# Mutating a minibinder against a Chryseobacterium intein

The target was an intein from Chryseobacterium.

Target sequence: MKKVLLVCSLAVFGFMSSQDIRLKDDHVFIDKNKCMKYTSRELTSFNTFYSLNGDKLFYIDVAENKRGETYFKIQFNGFDDIITAQATAMNFRKGFINNMIEEGVLDPKNCQVNLSNIKTFKDRYNKNFEDTETTVIINNTPADTRPRNGVNIRIGN

Starting binder sequence: NPLLDEPTNVDDDGKSGQYLDYYQKLKPDLDAYGDPEIAEVHAQMVAIAKKIKAGTVTEEETQEFFKLKMRLVRLLREQQ

Structure prediction before any mutation:
């Protein structure tokens, strides 16, 4: 009885492997293999990652909203939506790449980005950081279907 | 602004001196603007960069560093 529980715990633990990720010499290394190239613009905090062949893969940008919150903007080449995520510590690039591997967005063996997994990745990491356009619409007739005098309806002034 | 467009590829290990080295080397270029607000923002960034090198920076200080960097960028854009 007790031995079966220990085996199950060890099996689950044995599937969790950590990746060795380093950013050095304009390259990302995963398990000591060159995986990607990158450029950084330190003042603007704009980080772009490329395949070894020079194809753009994604960028990480640092932004601030009107509330003074600092956050990351990420966009993958081939995925239309921008992902906005909580800004983290100075190892944020390594942490982000690790999250991509864990979620199956980056294959650590061949360093290819799997576009089909990016939607799930976004759903997990995205938080609403961007400023909301003020759309003051129409919460002032909640449960009351009052007829507006129909003759006064204007569209598009 | 040539300072904003220059690639600076910094290691992501958190303990390298590369942030401190970069911001210390900027001082002559930033001082050339003669703007005391630029100088103050830069001095605060150097102070945090020293903590980055020492491995004592907090998440709050990292967020402050990014805010200072964005303020510096706004100030530089206002010069040109």
């Amino acid at each position: 009885m007790k031995k079966v529980l220990l085996v199950c715990s060890l099996a689950v633990f044995g599937f969790m492997s950590s990746q060795d990720i380093r950013l050095k010499d304009d390259h990302v290394f995963i398990d000591k293999n060159k995986c990607m190239k990158y450029t950084s613009r330190e003042l603007t905090s704009f980080n772009t990652f490329y395949s070894l062949n020079g194809d753009k893969l994604f960028y990480i940008d640092v932004a601030e909203n009107k509330r003074g919150e600092t956050y990351f903007k990420i966009q993958f080449n081939g995925f239309d939506d921008i992902i906005t995520a909580q800004a983290t510590a100075m190892n944020f690039r390594k942490g982000f790449i690790n999250n991509m591997i864990e979620e199956g967005v980056l294959d650590p063996k061949n360093c290819q980005v799997n576009l089909s997994n990016i939607k799930t990745f976004k759903d997990r990491y995205n938080k609403n950081f961007e400023d909301t356009e003020t759309t003051v619409i129409i919460n002032n007739t909640p449960a009351d279907t009052r007829p507006r005098n129909g003759v006064n309806i204007r569209i598009g002034n | 602004n040539p300072l904003l467009d220059e690639p600076t590829n910094v290691d992501d290990d958190g303990k390298s001196g590369q942030y401190l080295d970069y911001y210390q080397k900027l001082k002559p270029d930033l001082d050339a603007y003669g703007d005391p607000e630029i100088a103050e923002v830069h001095a605060q960034m150097v102070a945090i960069a020293k903590k980055i090198k020492a491995g004592t920076v907090t998440e709050e200080e990292t967020q402050e560093f990014f805010k200072l960097k964005m303020r510096l960028v706004r100030l530089l854009r206002e010069q040109q």

All structures and binding effects here were computed rather than measured, and may be mistaken.

## G to S at position 14

Serine at position 14 left predicted affinity about the same, so the starting design remained the reference. Neither residue made steady contact with the target from this loop position.

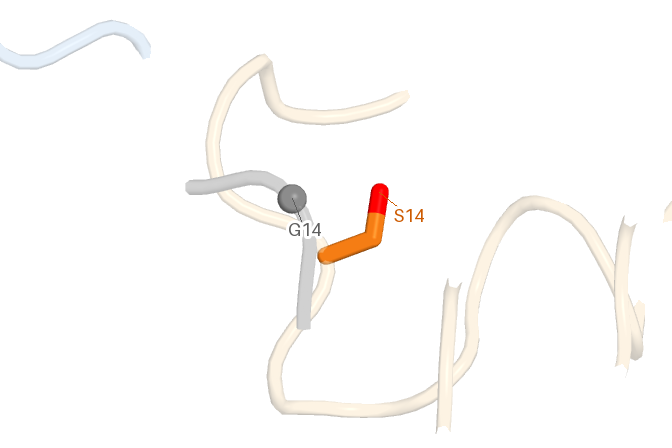
G to S at position 14, with the old binder laid onto the new pose, old in gray and new in orange; target residues, blue elsewhere, were too distant to draw. Throughout, dashed lines are the polar contacts of just the one model drawn; the text follows the consensus of the predictions, so the two can differ.

## K to H at position 15, S to D at 16, Q to F at 18

Predicted affinity increased, and this triple mutant became the reference. In the binder's first helix, Q18 had lacked a steady contact, whereas F18 packed against target E42. In the loop, H15 only grazed target N91, and D16 found no partner. The aromatic ring may have contributed by covering the glutamate's carbon chain, but it was not tested alone.

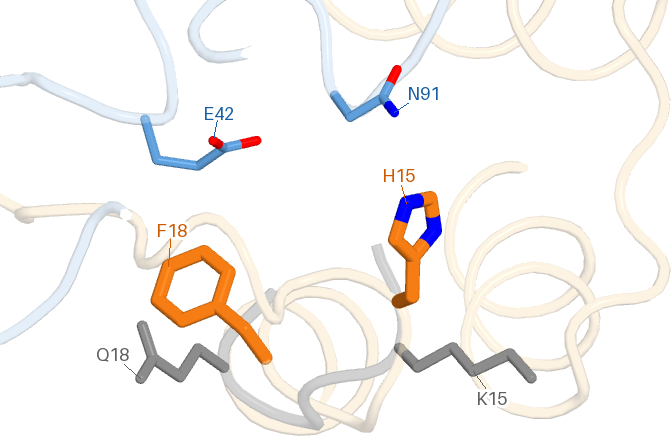
Q to F at position 18 and K to H at 15, with target E42 and N91.

## D to N at position 11

This mutation was expected to hurt binding and was dropped. Binder D11 had rested against target K24, while N11 only brushed that region, and binder D13 lost its salt bridge to target R22. The loop's negative charge may have suited these basic neighbors.

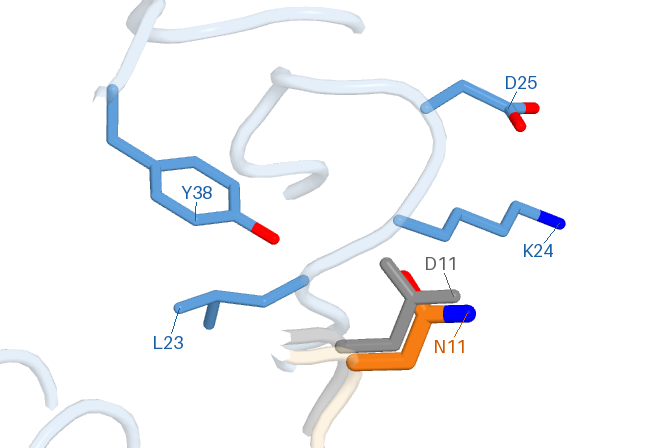
D to N at position 11, with target L23, K24, D25 and Y38.

## P to D at position 7

With aspartate here, predicted affinity decreased. Both residues made only glancing contact, but binder L4 left target L43 and T44, and the binder's D5 backbone lost its hydrogen bond to target R41. Proline's rigidity may have helped shape the loop.

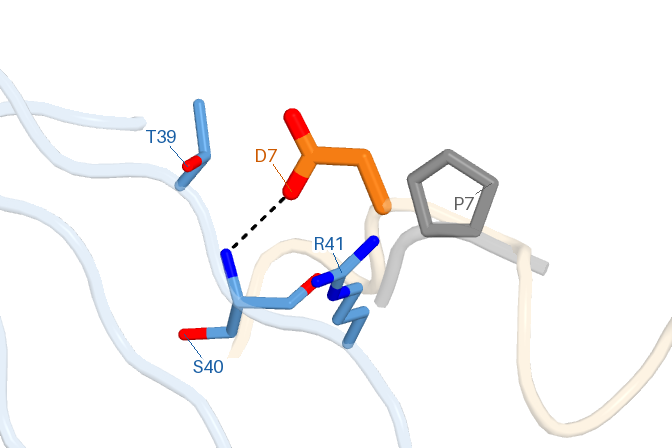
P to D at position 7, with target T39, S40 and R41.

## Y to G at position 22

Glycine caused a large decrease in predicted affinity. Binder Y22 had packed against target E42 and L43, and G22 held neither. Losing the ring probably left a gap, and glycine may also have loosened the first helix.

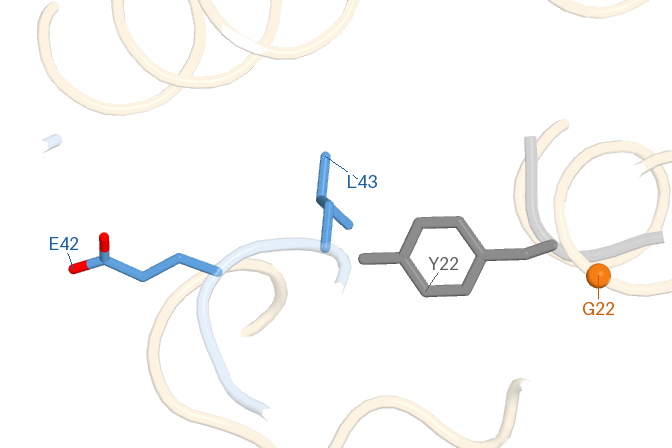
Y to G at position 22, with target E42 and L43.

## V to E at position 10, Y to M at 22, K to Y at 69

Together, these mutations were expected to hurt. The binder's loop lost V10's backbone hydrogen bond to target Y38 and its packing against target R93, although M22 still reached target L43. In the third helix, Y69 traded lysine's salt bridge with target E42 for hydrogen bonds to the target backbone from L43 to S45. No single mutation could be blamed.

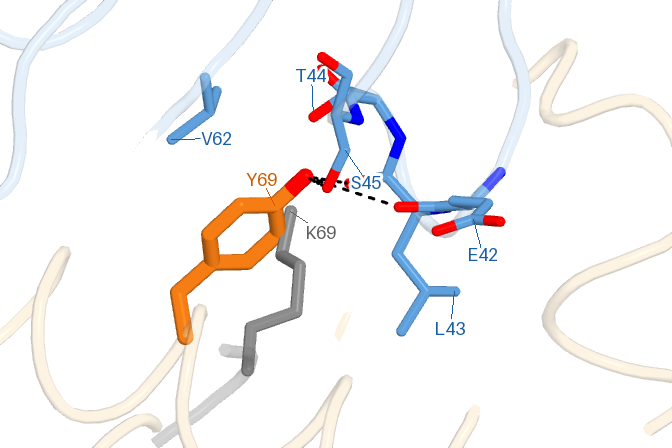
K to Y at position 69, with target E42, L43, T44, S45 and V62.

## T to H at position 8, R to H at 74

Predicted affinity decreased for the double histidine mutant. Binder H8 kept the backbone pairing with target S40 but lost threonine's packing against target E42. Binder H74, shorter than arginine and usually neutral, lost the salt bridge to target E64. Either loss could have mattered.

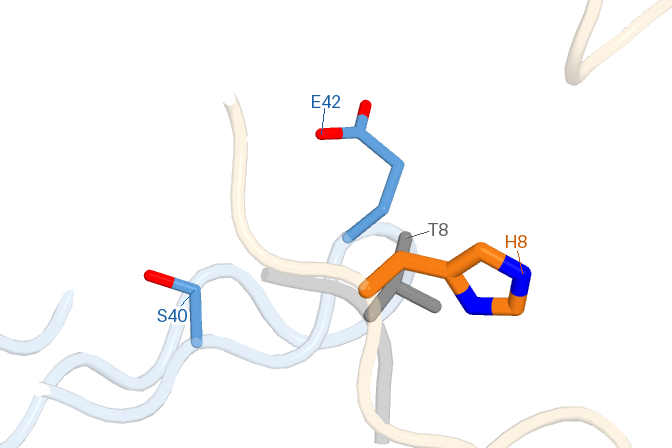
T to H at position 8, with target S40 and E42.

## L to V at position 26, F to L at 65, V to I at 73

These hydrophobic swaps were expected to hurt. Binder L26 and F65 had packed against target L43 and M90 respectively, and their smaller replacements fell out of contact. Position 73 switched from target L43 to E42. Hydrophobic character seemed insufficient without the size to reach.

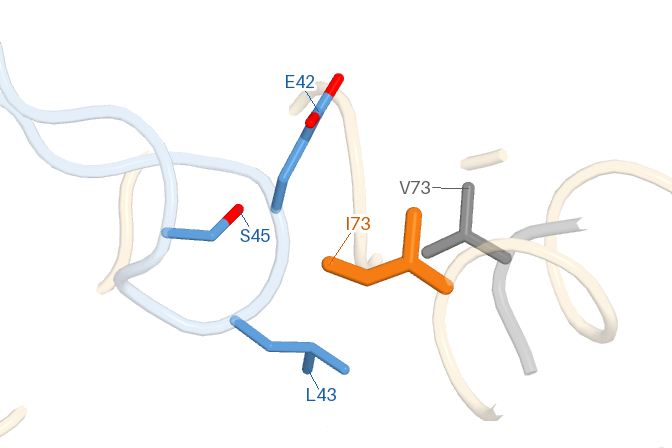
V to I at position 73, with target E42, L43 and S45.

## L to P at position 3, F to L at 18, R to A at 77

Predicted affinity decreased sharply. Binder L3 and R77 had only skimmed the target, while F18 had packed against target E42; none of their replacements held a steady contact. The binder also shifted, bringing its L26 and D29 against target I155, so the cause was hard to localize.

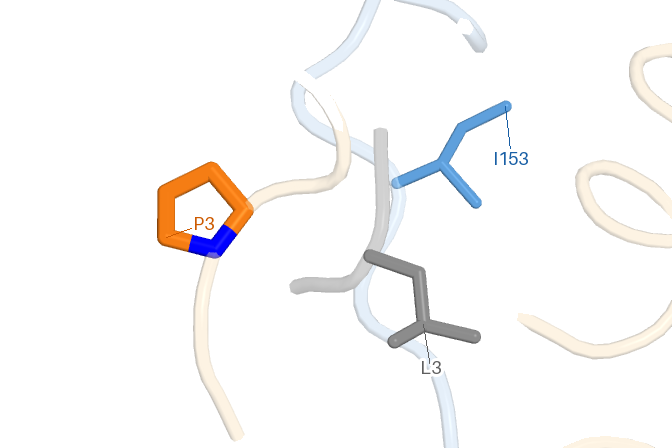
L to P at position 3, with the old binder laid onto the new pose and target I153 drawn.

## M to H at position 70

Histidine made little difference to predicted affinity and was not kept. From the third helix, it lay against target A63 and E64 as methionine had, suggesting that either side chain could fill this space.

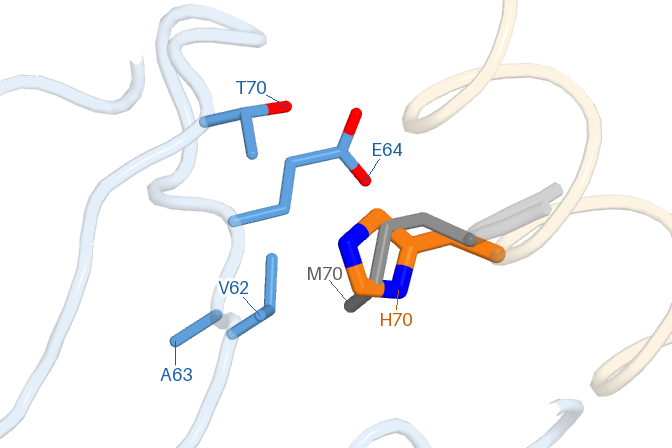
M to H at position 70, with target V62, A63, E64 and T70.

## P to L at position 7, D to Y at 12, L to V at 26

This mutant was expected to hurt binding greatly. It could not be placed reliably on the target, so its contacts offered no explanation. In the reference, binder D12 had paired with the backbone of target L23, and binder L26 had packed against target L43.

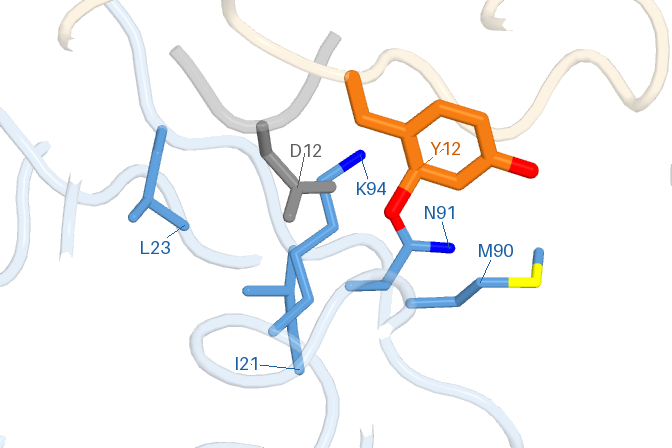
D to Y at position 12, with target I21, L23, M90, N91 and K94.

## D to N at position 12, T to V at 62

The pair increased predicted affinity and was carried into the new reference. Binder N12 kept the backbone pairing with target L23 and added a side-chain hydrogen bond to that backbone. In the third helix, binder V62 retained target A89 and M90 and also reached T88, as did binder Q63. An amide can donate hydrogen bonds, and valine replaces threonine's hydroxyl with a methyl, so either mutation might have improved the fit.

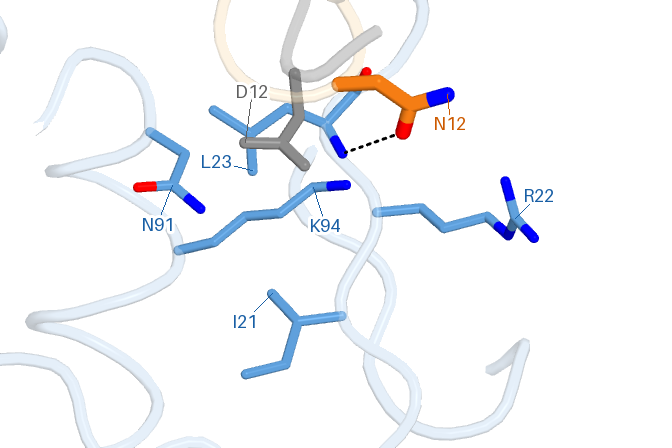
D to N at position 12, with target I21, R22, L23, N91 and K94.

## D to M at position 5

A steep decrease in predicted affinity followed this loop mutation. The backbone of binder D5 had hydrogen-bonded to target R41, which M5 scarcely reached. An acidic residue probably suited the nearby arginine better than a hydrophobic one.

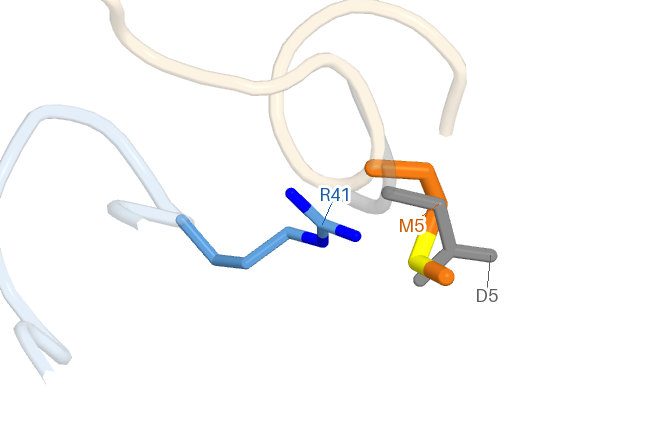
D to M at position 5, with target R41.

## L to I at position 4, Y to V at 19

These two mutations were expected to hurt. Binder L4 had packed against target L43 and T44, whereas I4 lay against target E42 and paired with its backbone. Binder V19 kept target M90 but lost tyrosine's contact with E42. The shorter reach was a plausible cause, though it was not isolated.

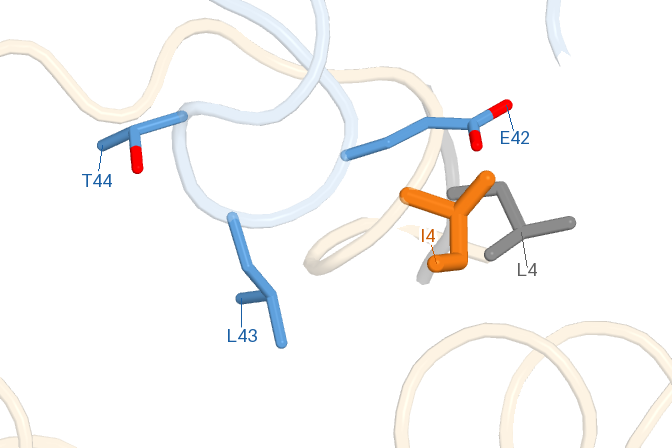
L to I at position 4, with target E42, L43 and T44.

## N to D at position 12, F to S at 18

Predicted affinity decreased. Binder D12 kept the hydrogen bonds to target L23 and gained a salt bridge with R22, but no longer packed against K94. Binder S18 lost the ring's contact with target E42. This fitted a useful role for F18 without proving one.

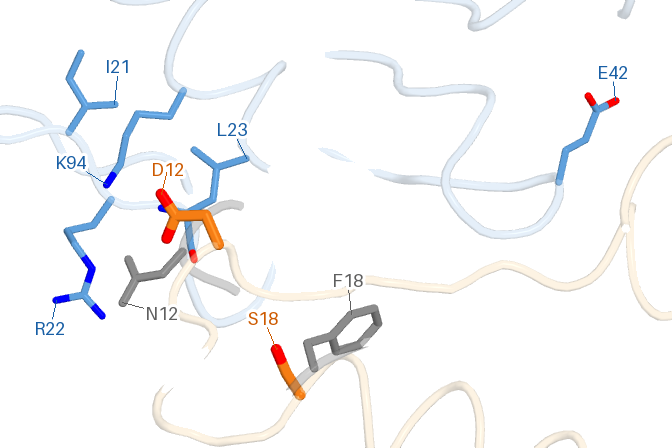
N to D at position 12 and F to S at 18, with target R22, L23, E42 and K94.

## D to Q at position 5, D to M at 11, Y to T at 22

This combination was expected to hurt severely. Binder Q5 preserved the backbone hydrogen bond to target R41, but M11 lost aspartate's bond to the backbone of target D25. Binder T22 lost the packing against target E42 and L43, echoing the glycine mutant.

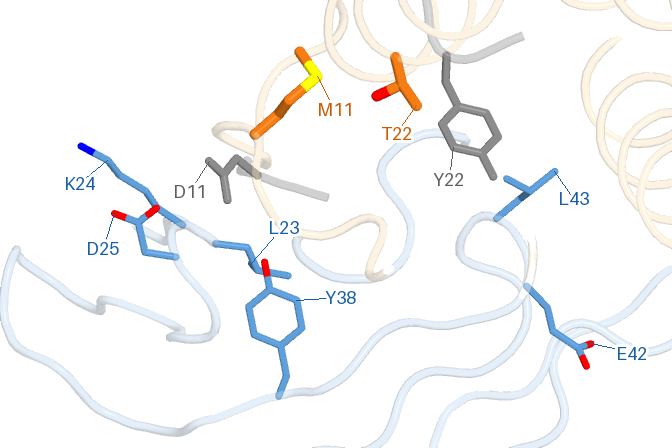
D to M at position 11 and Y to T at 22, with target L23, K24, D25, Y38, E42 and L43.

## K to Q at position 69

Glutamine increased predicted affinity, and the mutant became the reference. Binder K69 had formed a salt bridge with target E42 and hydrogen bonds to its backbone and to S45. Q69 instead bonded to target T44 and the L43 backbone while packing against S45. A neutral amide, both donor and acceptor, may have matched this stretch better. Binder L4 also moved onto target E42, but that shift had accompanied several decreases too.

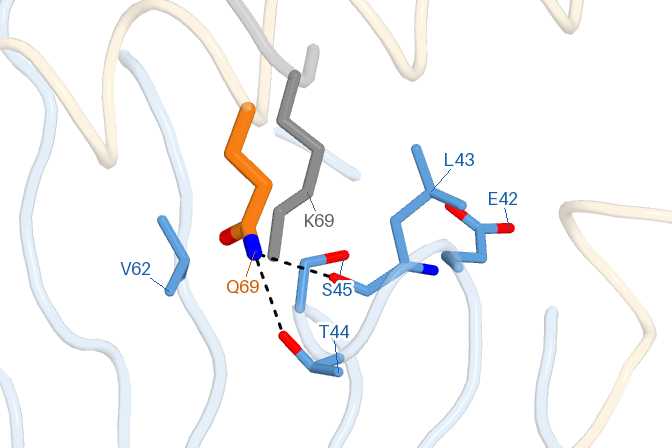
K to Q at position 69, with target E42, L43, T44, S45 and V62.

## The resulting design and what the predictions favored

The best design carried H15, D16, F18, N12, V62 and Q69, and its predicted affinity was far above that of the start.

Final binder sequence: NPLLDEPTNVDNDGHDGFYLDYYQKLKPDLDAYGDPEIAEVHAQMVAIAKKIKAGTVTEEEVQEFFKLQMRLVRLLREQQ

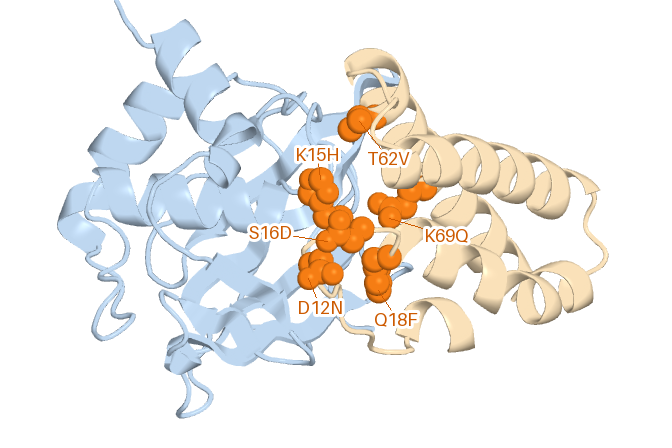
The final complex, with the target pale blue, the binder pale orange and side chains that differ from the start as orange spheres.

The confidently modelled interface combined backbone pairing with hydrophobic packing. In the binder's opening loop, L4, T8 and N12 paired with target E42, S40 and L23. The predictions favored keeping aspartate at binder positions 5 and 11 and proline at 7, each supported by a single mutation.

On the helices, they favored large side chains around target L43 and M90. The evidence was clearest for binder Y22, while support for F18, Y19, L26 and F65 came from combined mutations, as did that for N12 and V62. Binder F66, never varied, sat among target V62, F72, M90 and F92. Glutamine was preferred to lysine at binder position 69, position 70 accepted methionine or histidine, and binder R74 kept its salt bridge to target E64.

The predictions argued against shrinking the aromatic and hydrophobic contacts, removing the charge at binder position 5 or 11, or assuming that a salt bridge always beats well-placed neutral hydrogen bonds.